Q: The target is Carrier domain-containing protein: MEQKIIGIILHEVSELNEQLDHKVAIENGENAGLYGLTGVLDSLGLVTLIVAVEQAIEDELGLAISLADERAMSQKNSPFRTIGTLADYIVKVSQEEA

The starting antibody Fv, numbered sequentially along each chain, is: VH: EVQLVQSGAEVKKPGASVKVSCKASGYSFLFFNIYWVRQAPGQGLEWIGEILPVKGYTNFNEKFKSRATLTVDTSTSTAYLELSSLRSEDTAVYYCARGLFLKYWGQGTLVTVSS VL: DIQMTQSPSSLSASVGDRVTITCKASQNIGKFLAWFQQKPGKAPKGLIRSAGKLESGVPSRFSGSGSGTDFTLTISSLQPEDFATYYCQQAYNDFYTFGQGTKVEIK

This is the structural model for those sequences.
């Protein structure tokens, strides 16, 4: 499950990169920074990615999950720091759905 | 349009190996797992394994783990299944598929193992 | 391993009949279940993903329901092109298993 979710995130990041001046370093895989201190996305970029990932998760896995949680975005342990932390969060949310 | 086109039928002797190809098109090959499934004549479907091309991550049915090898060639968007130490019970149609729910299937490759 | 048991193993039906096929998982698999149609000499074709979500291009007479361990595929009005073998598949864990199949034959 986690490997498939990482693949989905990498795909959506690679698509988003075509529109970015400062690209996410997808070559770093799970360690690629998304949002925050080491990330390249601003708030609009992050929301754009989250919406795309939510749609791709529904398309590929048939799960309707919400990642735009104000509590998750505001906390120090935010899942949006790297591709890896986002994947871990999606795995947890998907298990709660099941 | 997503397409998976497989190599042609093969006839092998027991103890040999076979390598089946699966050329993918119509999607971003790197980021989505390729699944391998087989069907013996008159039998049901049996999962062999999967590979995520971008990372080379593989996961196998324990039954095949010692004899099956999954690889990809990203420059040609082609996945490969190699099965070694063939036996008569390995006679089957071998399919590649894409998506967790196996939405897209190749046309199948008949592998016949006979002495 | 998660065992998938289909019922019935075969059935005979007429065009226009309502056909129901069941699939039972040996443990809770949530909605991680797919249904396939296979005609002789052809690759399987996906019908339903996530227990109830119709794949694109699949006629609306096909529907799926269920969650947990008990799942149903329904064909509301059987058509001539629907005589085939149907399989369920679980995608819950990283060890994918299939039901043994249900052959739908013309009466």

A: Every structure and binding effect here is computed rather than measured.

Q: The first step mutates VH Leu52 to Asn and VH Tyr57 to His, both resting against target Gln3. Does binding get worse or better?

A: Far worse, most likely. No reliable pose emerges, so the cause is unclear.

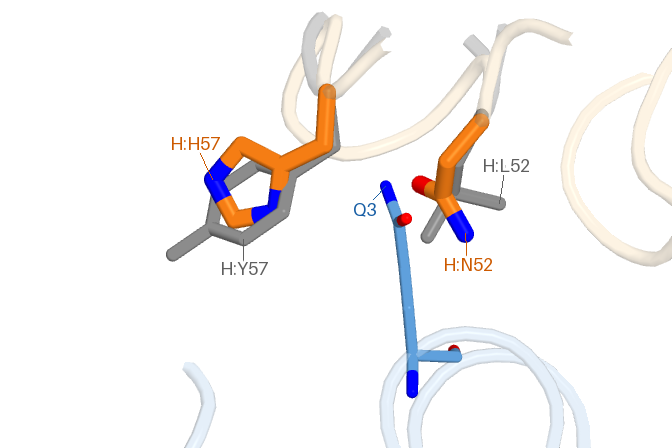
VH Leu52 to Asn and Tyr57 to His, overlaid on the earlier pose near target Gln3, with old side chains gray, new ones orange and target residues blue. Here and below, any dashes link polar atoms that lie close in one sampled model; the description keeps to bonds found in a majority of the models.

Q: VH Phe32 touches target His11 and Glu60, and VH Lys55 salt-bridges target Glu30. Is Phe32 to Tyr with Lys55 to Leu neutral?

A: Yes, neutral in the prediction, so neither is kept. Tyr32 hydrogen-bonds to His11, while Leu55 trades the salt bridge for contact with target Leu10 and Gly29. Gains and losses may cancel.

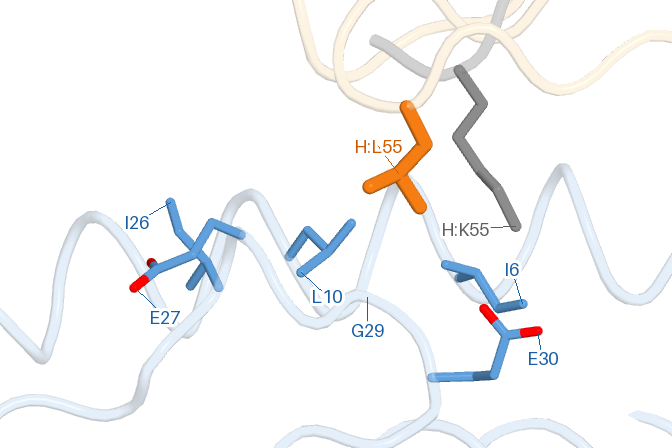
VH Lys55 to Leu near target Leu10, Gly29 and Glu30.

Q: VH Phe31 lies against target Leu10, His11 and Ser14, and VH Leu52 against Gln3. Should Phe31 to Leu with Leu52 to Phe improve the binder?

A: No, expect a steep decline, with no dependable pose. Shrinking one side chain while enlarging the other may spoil the fit against this helix.

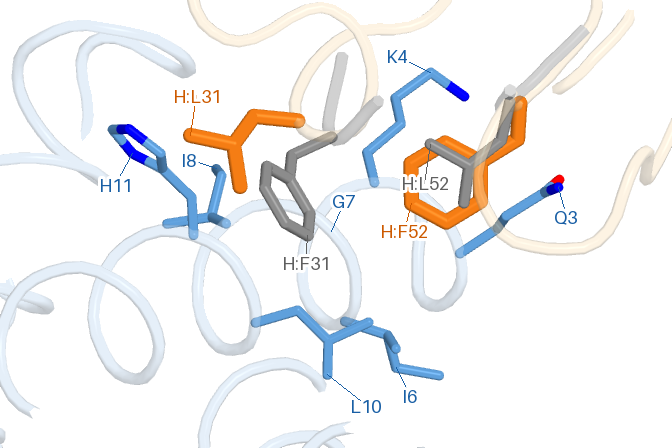
VH Phe31 to Leu and Leu52 to Phe, overlaid on the earlier pose near target Gln3, Leu10 and His11.

Q: VH Leu100 contacts target Lys4 and Leu61. Would Leu100 to Phe be preferred, together with VH Phe32 to Tyr beside target His11?

A: Yes, it is predicted to bind better and becomes the best design so far. Phe100 additionally reaches target Met1, and its backbone hydrogen-bonds to target Glu60, while Tyr32 bonds to His11. Fuller packing, the added bonds or both may help.

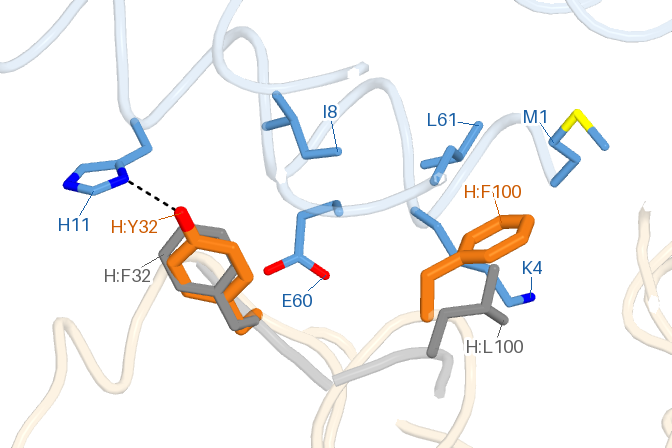
VH Leu100 to Phe and Phe32 to Tyr near target Met1, His11, Glu60 and Leu61.

Q: VH Glu50 salt-bridges target Lys4, VL Phe32 contacts target residues including Leu63 and Gln95, and VL Ser50 bonds to target Leu61's backbone. Would Glu50 to Ile, Phe32 to Tyr and Ser50 to Asp disrupt binding?

A: Yes, predicted binding is severely disrupted, and the pose is uncertain. Removing a charge partner of Lys4 is one possible cause.

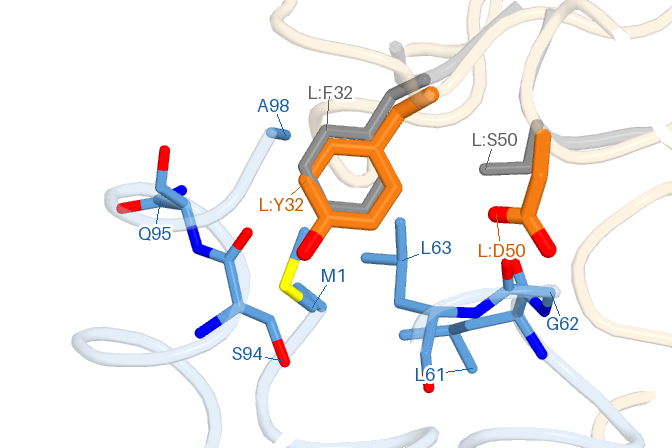
VL Phe32 to Tyr and Ser50 to Asp, overlaid on the earlier pose near target Leu61, Leu63 and Gln95.

Q: VH Leu52 now touches target Gln3 and Gly7. What's the likely effect of Leu52 to Tyr alone?

A: Likely a loss in binding. Tyr52 keeps only Gly7, and VH Tyr57 and Asn59 lose hydrogen bonds to Gln3. The ring may be too bulky so close to the helix.

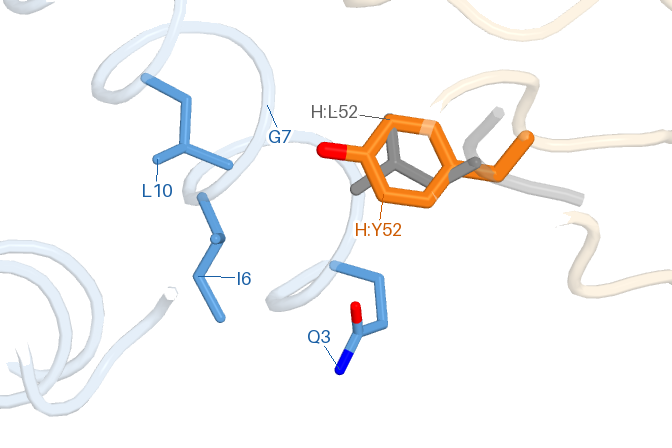
VH Leu52 to Tyr near target Gln3 and Gly7.

Q: VL Tyr92 rests on target Gln95. Does Tyr92 to Arg make binding worse or better?

A: Better, most likely, and it is kept. Arg92 makes no lasting target contact, so its own contacts don't explain the gain. Elsewhere, VH Lys55 bonds to target Gln3 and salt-bridges target Glu30.

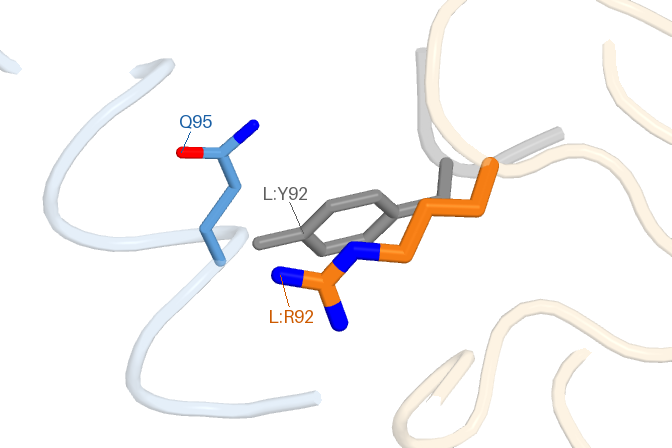
VL Tyr92 to Arg near target Gln95.

Q: VH Tyr35 contacts target Lys4, which VL Tyr96 grazes, and VH Tyr57 contacts target Gln3. Is combining Tyr35 to Val, Tyr57 to Leu and Tyr96 to Trp neutral?

A: No, it's predicted to be highly detrimental, with no trustworthy pose. Losing two VH rings may leave Gln3 and Lys4 poorly supported.

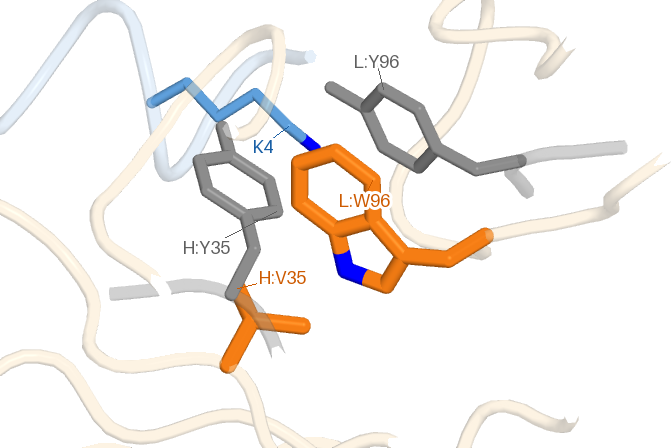
VL Tyr96 to Trp and VH Tyr35 to Val near target Lys4.

Q: VH Lys55 engages target Gln3 and Glu30, VL Gly30 brushes target Ala98, and VL Asp94 holds target Lys4 and Met1's backbone. Should we expect improvement from Lys55 to Asn, Gly30 to Val and Asp94 to Leu?

A: No, expect a decline. Asn55 still bonds to Gln3, but Val30 and Leu94 only skim the target. The lost salt bridges probably matter.

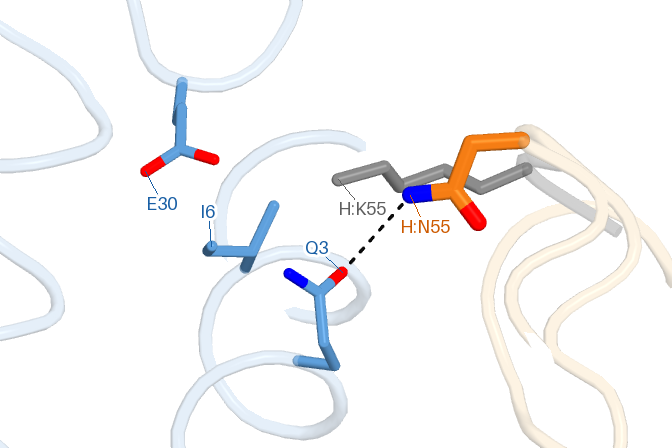
VH Lys55 to Asn near target Gln3 and Glu30.

Q: VH Phe31 covers target Leu10 and His11, and VL Tyr96 grazes target Lys4. Would Phe31 to Thr with Tyr96 to Trp disrupt binding?

A: Yes, modelled binding falls sharply, leaving no clear pose. Threonine may be too small for this patch, though Trp96 has now appeared in two large losses.

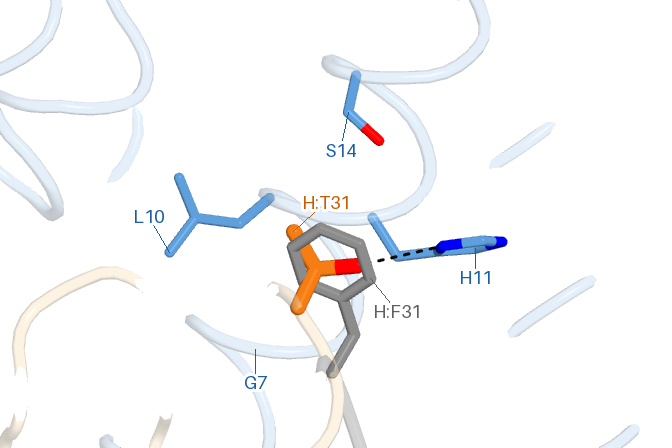
VH Phe31 to Thr near target Leu10, His11 and Ser14.

Q: VL Gly30 brushes target Ala98, and VL Arg92 has no regular partner. What's the likely effect of Gly30 to Lys with Arg92 to Tyr?

A: Likely a loss. Lys30 meets Ala98 and bonds to target Gln95's backbone, while Tyr92 makes only faint contact. VH Lys55 loses target Gln3 and Glu30, which may outweigh those additions.

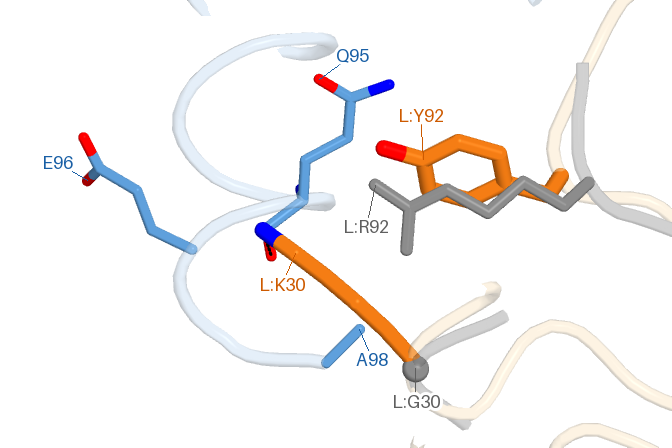
VL Gly30 to Lys and Arg92 to Tyr near target Gln95 and Ala98.

Q: VH Asn33 scarcely reaches target Lys4. Is binding worse or better with Asn33 to Phe?

A: Most likely neither, so it isn't kept. The ring settles against target Gln3 and Lys4, but the added contact brings no evident benefit.

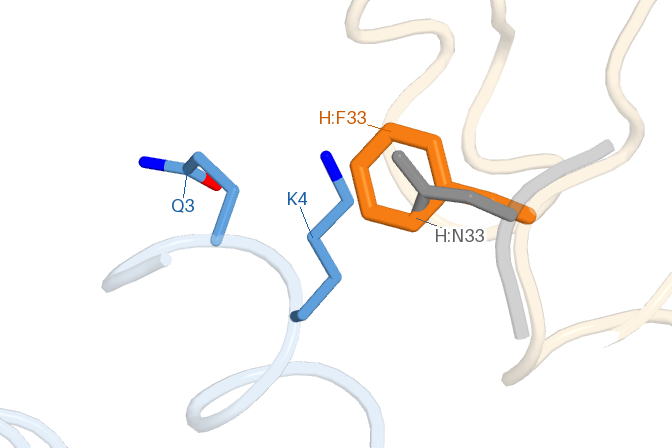
VH Asn33 to Phe near target Gln3 and Lys4.

Q: VH Asn33, VH Val54 and VL Gly30 lightly touch target Lys4, Leu10 and Ala98, respectively. Is combining Asn33 to Phe, Val54 to Ile and Gly30 to Lys neutral?

A: Yes, neutral as computed, and the best design so far stands. All three make fuller contact, perhaps offset by VL Ser50 losing target Leu61 and Gly62.

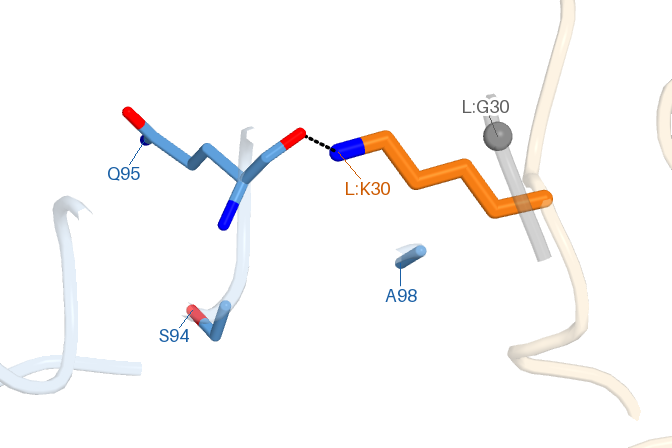
VL Gly30 to Lys near target Gln95 and Ala98.

Q: VH Phe31 covers target Leu10 and His11, and VH Phe100 covers target Met1, Lys4 and Leu61. Should mutating both to Tyr improve binding?

A: No, expect no meaningful change, so both stay Phe. The contacts persist and Tyr31 adds target Ser14, suggesting that the rings matter more than the hydroxyls.

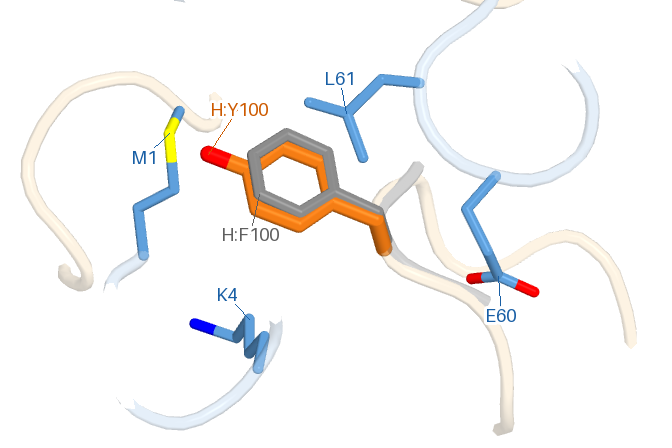
VH Phe100 to Tyr near target Met1, Lys4 and Leu61.

Q: VH Asn33 grazes target Lys4, VH Arg98 salt-bridges target Glu60, and VL Arg92 lacks a stable contact. Would Asn33 to Phe, Arg98 to Lys and Arg92 to Tyr be preferred over the best design so far?

A: Yes, predicted binding is better, and all three are kept. Phe33 lies against target Gln3 and Lys4, Lys98 preserves the salt bridge, and Tyr92 brushes target Met1. Phe33 alone is neutral, so the gain may involve Lys98 or the combination.

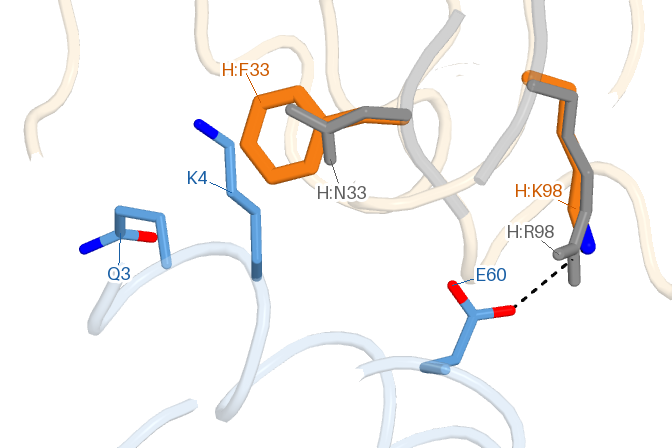
VH Asn33 to Phe and Arg98 to Lys near target Gln3, Lys4 and Glu60.

Q: Which design is best overall?

A: This one: VH: EVQLVQSGAEVKKPGASVKVSCKASGYSFLFYFIYWVRQAPGQGLEWIGEILPVKGYTNFNEKFKSRATLTVDTSTSTAYLELSSLRSEDTAVYYCAKGFFLKYWGQGTLVTVSS VL: DIQMTQSPSSLSASVGDRVTITCKASQNIGKFLAWFQQKPGKAPKGLIRSAGKLESGVPSRFSGSGSGTDFTLTISSLQPEDFATYYCQQAYNDFYTFGQGTKVEIK

It carries VH Phe32 to Tyr, Asn33 to Phe, Arg98 to Lys and Leu100 to Phe, with VL back at its starting sequence. It is predicted to bind far better than the start, with a confidently modelled interface.

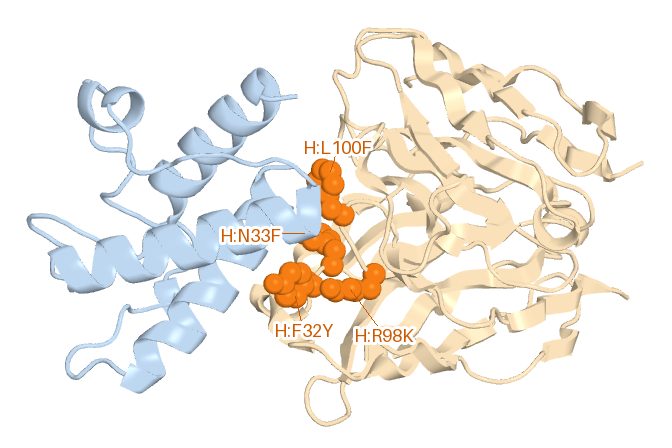
The final complex, with the target pale blue, the binder pale orange and side chains differing from the start as orange spheres.

Q: What does this target want from a binder?

A: The predictions favor aromatic rings along its helices: Phe or Tyr at VH 31 against target Leu10 and His11, and at VH 100 against target Met1, Lys4 and Leu61. The favored design also places VH Tyr32 by target His11, and VH Phe33, Tyr35 and Tyr57 around target Gln3 and Lys4. It matches charges too, with VH Glu50 and VL Asp94 at target Lys4 and a positive side chain at VH 98 for target Glu60.

The predictions favor keeping Leu at VH 52, since every variant replacing it fares worse. They disfavor combinations that remove the rings at VH 31, 35 or 57 or the acids around target Lys4, or that introduce VL Trp96, although those mutations are never tested singly.